Engineer: The target is the FeoA domain protein from Alienimonas.

Target sequence: MPLAPVSAPGDSDHVPCPTAQALADGTLIPLDLLRTGESGTVAEILGDAPAVHRLEELGLRIGAAVSVLREGPPALLALGSQRFCFRPDSGTMVLVALAPA

Starting nanobody, numbered sequentially along the chain: EVQLVESGGGLVQAGGSLRLSCAASGSISRFVFRRWYRQAPGKQRELVASIYNEEYIRYVDSVKGRFTISRDNAENTLYLQMNSLKPEDTAVYYCWDFVLSDRGEFYWGQGTQVTVSS

Predicted complex (target, then binder):
């Protein structure tokens, strides 16, 4: 079930600064936009609890190492010895801290 | 609060072009991860294109080479340039924003109809 639009407090009450700053600075990248050959560590998983739970059951959890074998959509990901196809969902967001090149 | 309004849809002959716009109200443009989706009659809504910044752009295979996603941060506007349109591209097109506020929020526009006649 997709998240409904939510009225947030005005723009002066923006997100907590570490994650928002990291996204703005390009330190965190959405998983669905990583390129072939990029890897990193899952830093945040946002969305409805049931949707987040489903991702965690696949192995996409905070702290997991992920590599992109083929960019998507759907992306072919490696998590340890497992591989699976990842298709972005409109109700969740997986943010990755990229490993240095 | 973010409100998204799509425009630029219409009726076009196969092979033609359209440019869709999505105006976003709000000041959180630097934190916005944006996508275009489309929904054809009787089908589920599907991803078309995604953009994070100038370096991170993705398209579904069916539109690669024909569609270009872009954004104008000064005007908080997302664009989809659609060239070489096919009848299969007929759908309602929606913009979608992810805005990282206190808890991460997802927004949808109301949609704009694109009809491609053969």
């Amino acid at each position: 079930m997709p998240l409904a639009p939510v009225s947030a407090p005005g723009d002066s009450d923006h997100v907590p600064c570490p994650t928002a700053q990291a996204l703005a600075d390009g330190t965190l990248i959405p998983l669905d936009l990583l390129r072939t050959g990029e890897s990193g560590t899952v830093a945040e998983i946002l969305g409805d609890a049931p949707a987040v739970h489903r991702l965690e059951e696949l192995g996409l959890r905070i702290g997991a190492a992920v590599s992109v074998l083929r960019e998507g959509p759907p992306a072919l990901l490696a998590l340890g010895s497992q591989r699976f196809c990842f298709r972005p969902d409109s109700g969740t967001m997986v943010l990755v801290a990229l490993a240095p090149a | 609060e973010v409100q998204l309004v799509e425009s630029g849809g219409g009726l076009v002959q196969a092979g033609g072009s359209l440019r869709l716009s999505c105006a976003a109200s709000g000041s959180i443009s630097r934190f916005v991860f944006r996508r275009w989706y489309r929904q054809a009659p009787g089908k589920q809504r599907e991803l078309v294109a995604s953009i994070y910044n100038e370096e991170y752009i993705r398209y579904v295979d069916s539109v690669k080479g024909r569609f270009t996603i872009s954004r104008d941060n000064a005007e908080n506007t997302l664009y989809l340039q659609m060239n070489s349109l096919k009848p299969e591209d007929t759908a309602v097109y929606y913009c979608w924003d992810f805005v990282l506020s206190d808890r991460g929020e997802f927004y949808w526009g109301q949609g704009t109809q694109v009809t491609v006649s053969s």

Analyst: Every structure and binding outcome here comes from prediction, with nothing measured.

Engineer: What does I51->L do in the binder's CDR2?

Analyst: It ranks worse than the starting design. Either side chain only grazes target L33, and binder V32 and F98 even gain contact with target L23, so the contacts don't explain the drop. The starting sequence remains the working design.

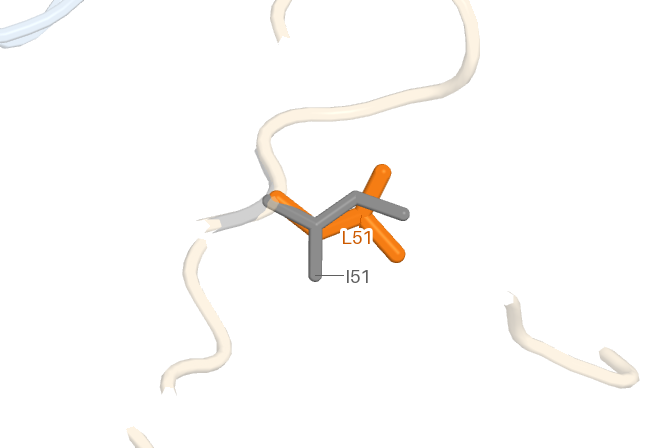
Close-up of I51->L, with the old side chain gray and the new one orange; target residues, blue in these close-ups, are too distant to appear here. In every panel, a dashed line is a polar contact in that particular model; the description keeps to bonds found in a majority of the models.

Engineer: And L100->S with S101->R, in CDR3?

Analyst: The modelled interaction gets weaker, so neither is kept. L100 lies against target helix residues T19, A20 and L23, whereas serine reaches only A20, and the pose shifts. Position 101 has no stable contact before or after. Lost hydrophobic cover on the helix is a plausible cause, though the edits come together.

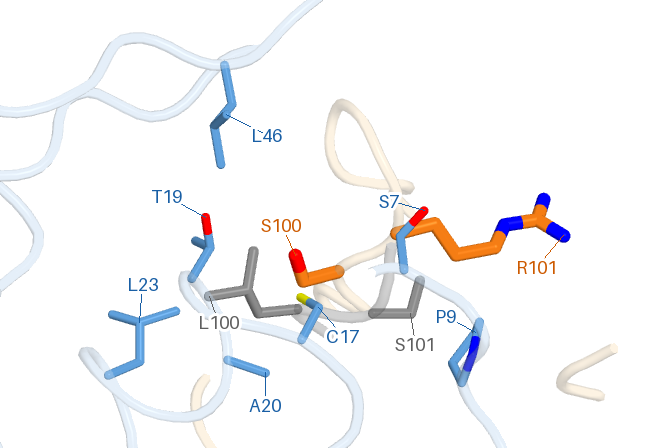
L100->S and S101->R near target T19, A20 and L23.

Engineer: What about R30->K in CDR1 and D102->W in CDR3?

Analyst: Predicted affinity is essentially unchanged, and the working design stays. R30 has no lasting contact, and lysine keeps its charge while just brushing target A24. Neither aspartate nor tryptophan at 102 settles on the target, so the large ring appears to add little.

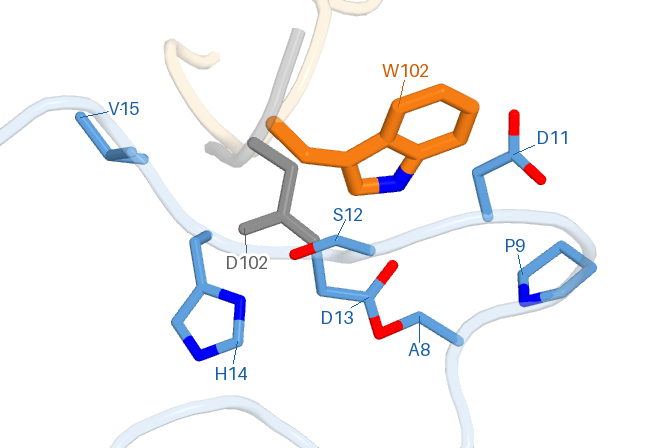
D102->W beside target A8, P9 and D11 through V15.

Engineer: How does R58->S in CDR2 fare with Y107->H in CDR3?

Analyst: It scores far below the working design and is dropped. R58 hydrogen-bonds to the backbone of target L33 and L34, forms a salt bridge with E71, and lies along L33 and the E71 to P73 loop. Y107 has no steady contact. The variant has no reliable placement, so its contacts are unknown, but serine's lack of reach and charge is the likelier problem.

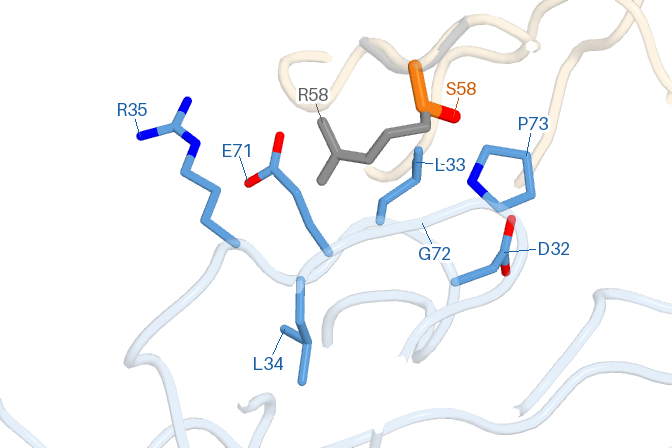
R58->S near target L33, L34 and E71, with the variant laid onto the earlier design's pose.

Engineer: Suppose R35->Y in CDR1 goes with Y107->R.

Analyst: That ranks far worse, again without a dependable pose, and is discarded. Binder R35 pairs with target D32 and hydrogen-bonds to the backbone of target D89. Tyrosine cannot supply the charge, and its rigid ring may fit poorly. The accompanying edit at 107 could also contribute.

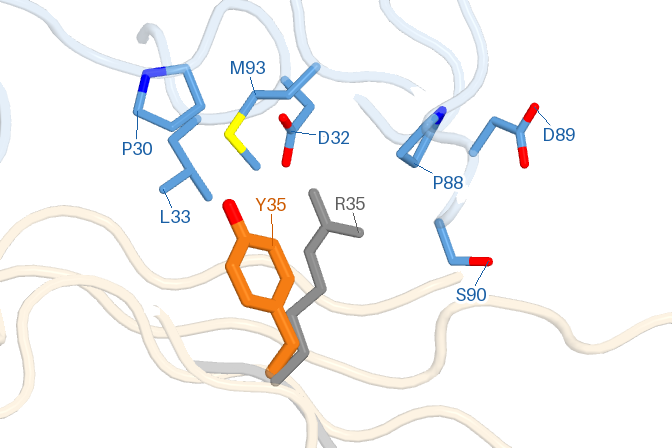
R35->Y near target D32, D89 and S90.

Engineer: What happens with S101->T alone?

Analyst: Predicted affinity increases, and this becomes the working design. Serine makes no steady contact, and threonine only skims target C17. Elsewhere, binder Y56 gains target E38 and binder F106 gains target G47, while binder Y52 loses target L33. The benefit may be indirect, with the branched side chain influencing how CDR3 sits.

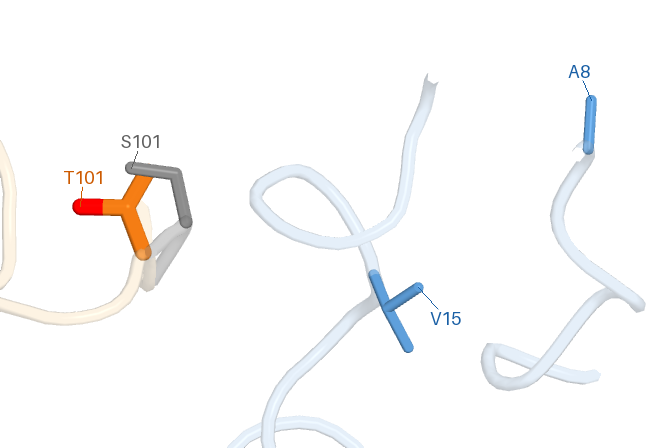
S101->T near target A8 and V15.

Engineer: How about R30->Q with Y59->Q in CDR2?

Analyst: The modelled interaction gets much weaker, so both are left behind. Q30 grazes target A24, where arginine had no stable partner, and Q59 keeps a faint touch on target P73 but not G72. The pose moves: binder R35 loses its bond to target D89, and binder F33 trades target L23 and L95 for L33. The small local changes don't explain a loss this large.

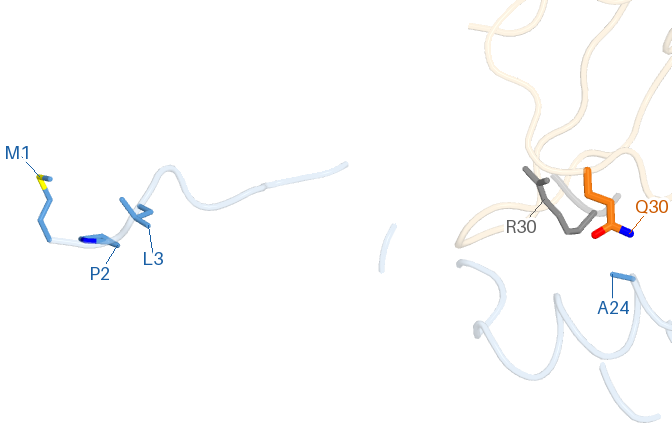
R30->Q near target M1, P2, L3 and A24.

Engineer: And F33->S in CDR1?

Analyst: It scores level with the working design, which keeps F33. The ring rests on target L23, P30, M93 and L95, while serine only lightly meets P30, L33 and M93. Binder Y52 picks up target P30, perhaps compensating, and binder Y37 loses target S90. A large ring seems dispensable here despite the hydrophobic surroundings.

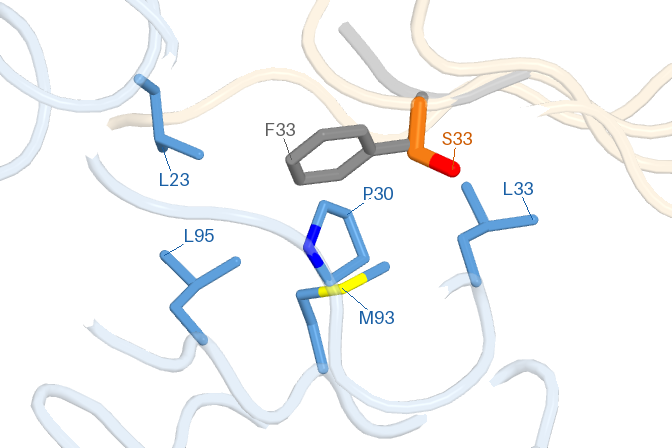
F33->S among target L23, P30, L33, M93 and L95.

Engineer: What comes of Y52->F and Y56->R, both in CDR2?

Analyst: The pair ranks better, and both edits join the working design. Y52 contacts target I29 and hydrogen-bonds to the L23 backbone. Phenylalanine gives up that bond but nestles against L23, I29, P30 and L33, a nonpolar patch suited to a plain ring.

At 56, arginine keeps tyrosine's contact with target I29 and L33, replaces a hydrogen bond to E38 with a salt bridge, and bonds to the L33 backbone. That comes with a nearby like charge, target R35. Either edit could account for the gain.

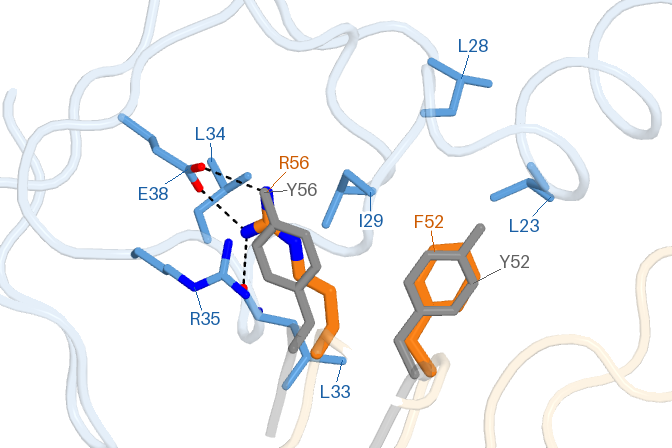
Y52->F and Y56->R near target L23, I29, L33, R35 and E38.

Engineer: What if R30->W is combined with R58->V?

Analyst: Predicted affinity decreases, and the pair is set aside. Tryptophan finds new contacts on target P16, A20 and A24. Valine touches target L33 and P73 but forfeits arginine's backbone hydrogen bonds and its salt bridge to E71. Binder L100 also loses target L23. The added nonpolar contact apparently fails to repay these losses.

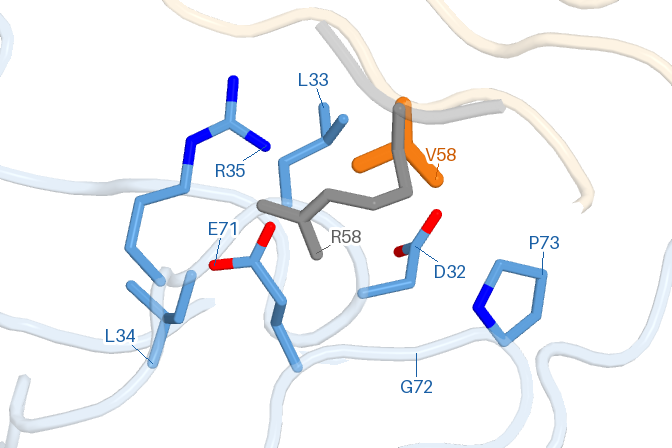
R58->V near target L33, L34, E71 and P73.

Engineer: And F52->Y with R56->E?

Analyst: This variant scores far below the working design, which stands. No trustworthy pose emerges to compare with F52's nonpolar contacts and R56's salt bridge. Earlier designs accommodate tyrosine at 52, so suspicion falls on glutamate, which would bring a negative charge near target E38.

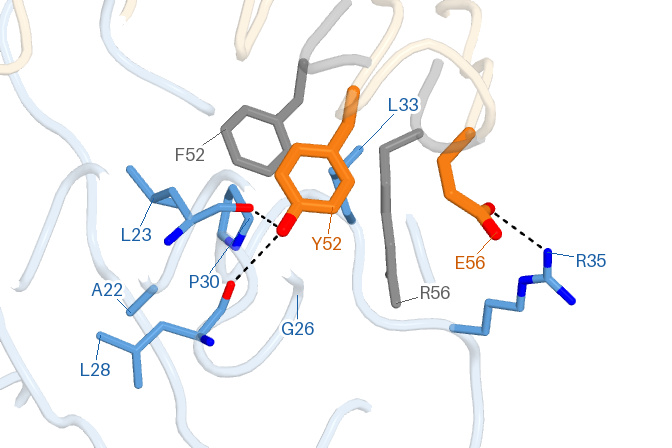
F52->Y and R56->E near target L23, P30, L33 and R35.

Engineer: Where does R30->V with F106->L in CDR3 land?

Analyst: It ranks far worse and is not adopted. Position 30 has no steady contact either way. F106 spreads across target G47, G91, T92 and M93, but leucine merely grazes S90, and binder L100 loses target T19. Glycines leave the backbone exposed, and a flat ring probably covers such a surface better than a branched chain.

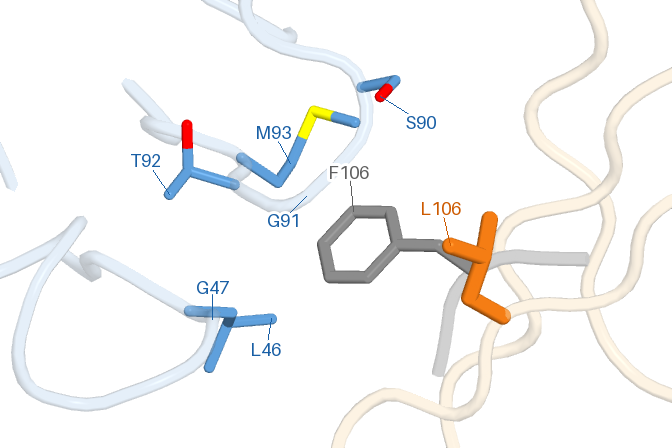
F106->L near target G47 and S90 through M93.

Engineer: What does R56->P do by itself?

Analyst: The modelled interaction becomes far weaker, so arginine stays. Proline holds none of its contacts with target I29, L33 or E38. The pose shifts, binder F52 leaves target I29, and binder E55 loses its backbone hydrogen bond to target R35. Besides removing the long side chain, proline restricts the backbone and may distort CDR2.

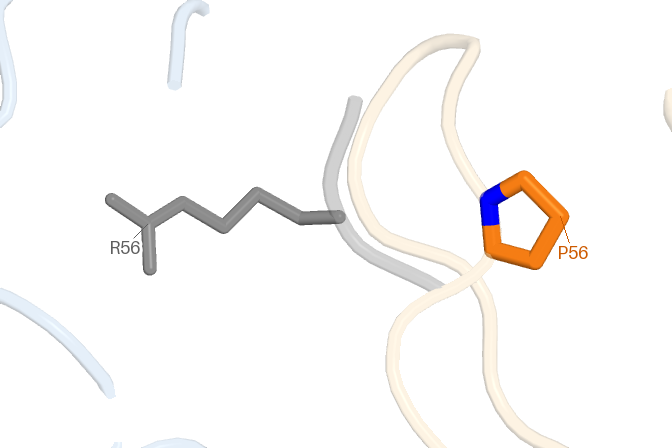
R56->P, with the old binder laid onto the new pose and no target residue close enough to be drawn.

Engineer: How do R35->S and F106->Y work out together?

Analyst: They rank about the same as the working design and aren't carried forward. Serine loses the links to target D32 and D89. Tyrosine keeps target G91 and hydrogen-bonds to D48, giving up G47, T92 and M93. In the shifted pose, binder F98 and L100 pick up target T92 and M93, respectively. Binder R35's salt bridge therefore looks dispensable in this combination, possibly because new contacts offset it.

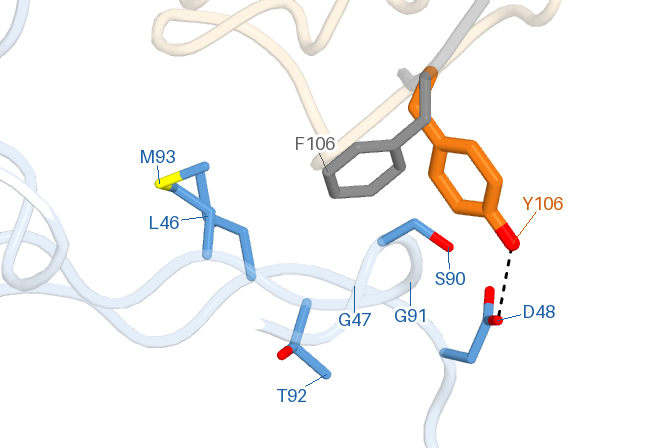
F106->Y near target G47, D48 and G91 through M93.

Engineer: What about R58->Y with W96->L in CDR3?

Analyst: Predicted affinity falls sharply, and neither edit is kept. Tyrosine rests on target P73 and P88, without arginine's bonds to L33, L34 and E71. W96 lies against target S90 and hydrogen-bonds to its backbone, whereas leucine has no side-chain donor and makes no stable contact. The binder repositions, and either loss could be responsible.

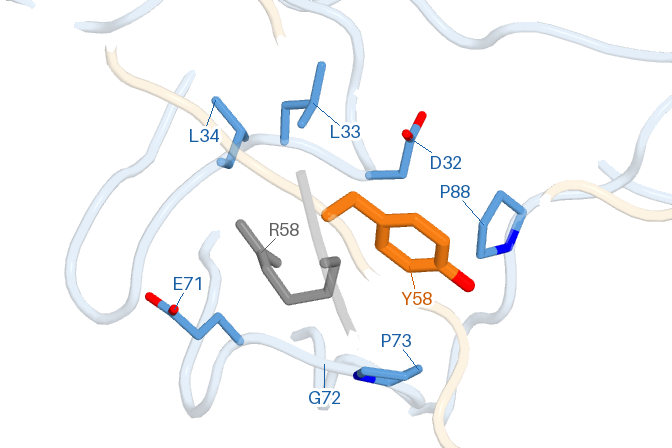
R58->Y near target L33, E71, P73 and P88.

Engineer: And R30->N with F106->I?

Analyst: The variant scores below the working design and is passed over. Asparagine, like arginine, has no steady partner. Isoleucine retains only target G91 from the surface phenylalanine covers. This fits a preference for a ring at 106, although both aliphatic replacements come with an edit at 30.

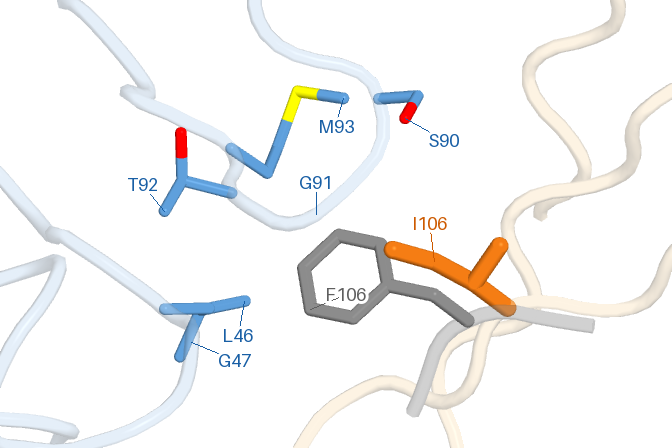
F106->I near target G47, G91, T92 and M93.

Engineer: What is the result of R30->S with R56->I?

Analyst: It ranks far worse, leaving the working design as it is. Position 30 remains unengaged. Isoleucine still meets target I29 and L33 but cannot bond to E38 or the L33 backbone. The pose changes, and binder E55 loses its backbone bond to target R35. Nonpolar contact alone seems insufficient at 56.

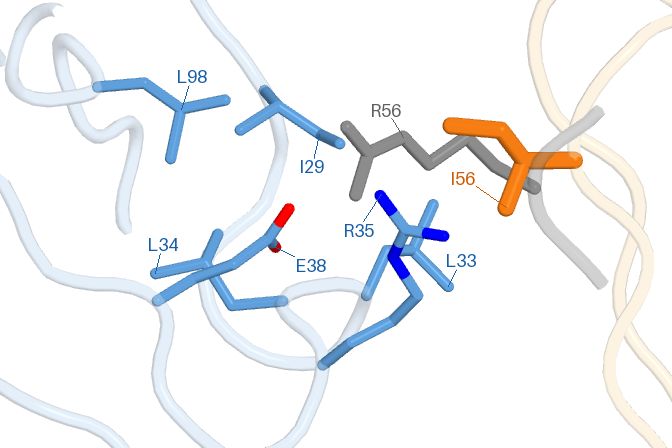
R56->I near target I29, L33, R35 and E38.

Engineer: How do F31->I and F33->V do in CDR1?

Analyst: The modelled interaction gets stronger, and the working design takes both. Neither residue at 31 has a stable contact in this comparison. V33 keeps target P30 and M93 while letting go of D32 and L33. Binder F52 also loses target L33, but binder R103 gains a backbone-to-backbone hydrogen bond with target G47. Smaller side chains may let the loops settle better, though neither edit can be credited alone.

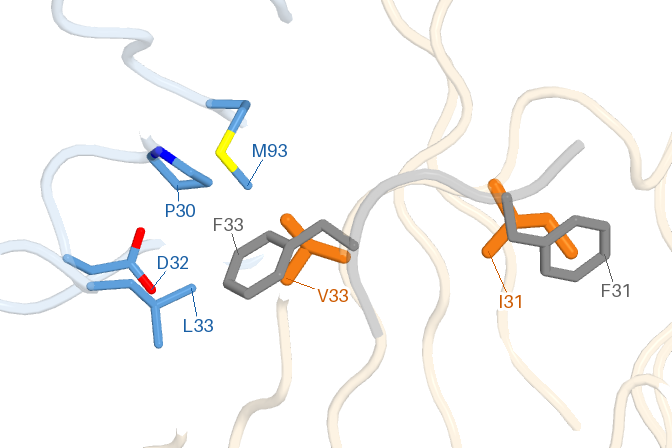
F31->I and F33->V near target P30, D32, L33 and M93.

Engineer: And R56->D?

Analyst: Predicted affinity decreases, so R56 is retained. Aspartate touches target L33 and forms a salt bridge with target R35, but loses I29, E38 and the L33 backbone bond. Binder R58 also ends up near the like charge of target R35. Pairing with that arginine apparently cannot replace what the longer side chain provides.

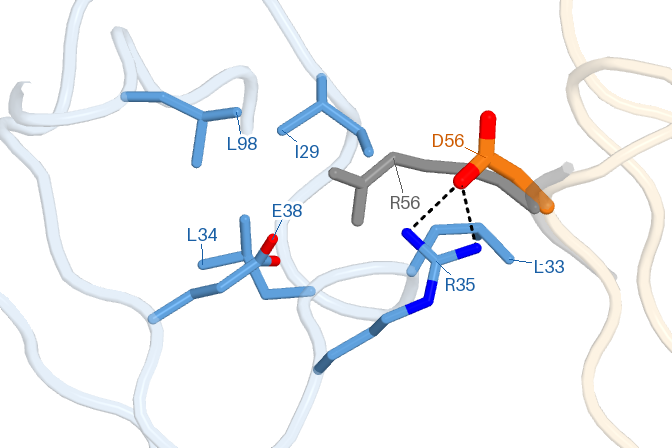
R56->D near target I29, L33, R35 and E38.

Engineer: Which design comes out best overall?

Analyst: The one carrying S101->T, Y52->F, Y56->R, F31->I and F33->V. It ranks far better than the start, and its interface is predicted with confidence.

Final sequence: EVQLVESGGGLVQAGGSLRLSCAASGSISRIVVRRWYRQAPGKQRELVASIFNEERIRYVDSVKGRFTISRDNAENTLYLQMNSLKPEDTAVYYCWDFVLTDRGEFYWGQGTQVTVSS

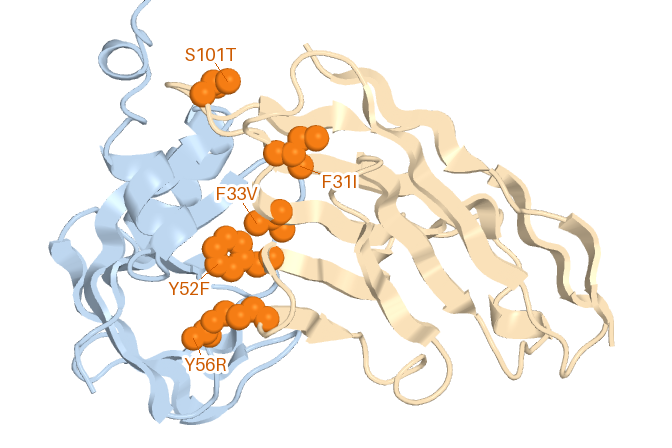
The whole final complex, with the target pale blue, the binder pale orange and the side chains that differ from the start as orange spheres.

Engineer: So what does this target want from a binder?

Analyst: The predictions favor long, positive side chains at binder 56 and 58, reaching target E38 and E71 while bonding to the backbone around L33. Every variant that replaces either arginine ranks worse, although only position 56 is edited alone.

They also favor nonpolar cover: F52 on target L23, I29 and P30, a compact V33 on P30 and M93, and L100 on the helix at T19 and A20. An aromatic ring at binder 106 suits the surface around target G91, and W96 supplies both contact and a hydrogen bond at target S90. Threonine is preferred to serine at 101, probably indirectly. Binder F98 on target L46 and M93, and framework Y37, L47 and W108, contribute contacts but are never edited.

The predictions argue against proline, acidic or purely aliphatic residues at 56, leucine at 51 and, less certainly because the edits are paired, aliphatic residues at 106 or serine at 100. Binder R35 pairs with target D32 in the best design, yet one variant holds level without it. Extra bulk at 30 or 102 shows no predicted benefit in the combinations tried.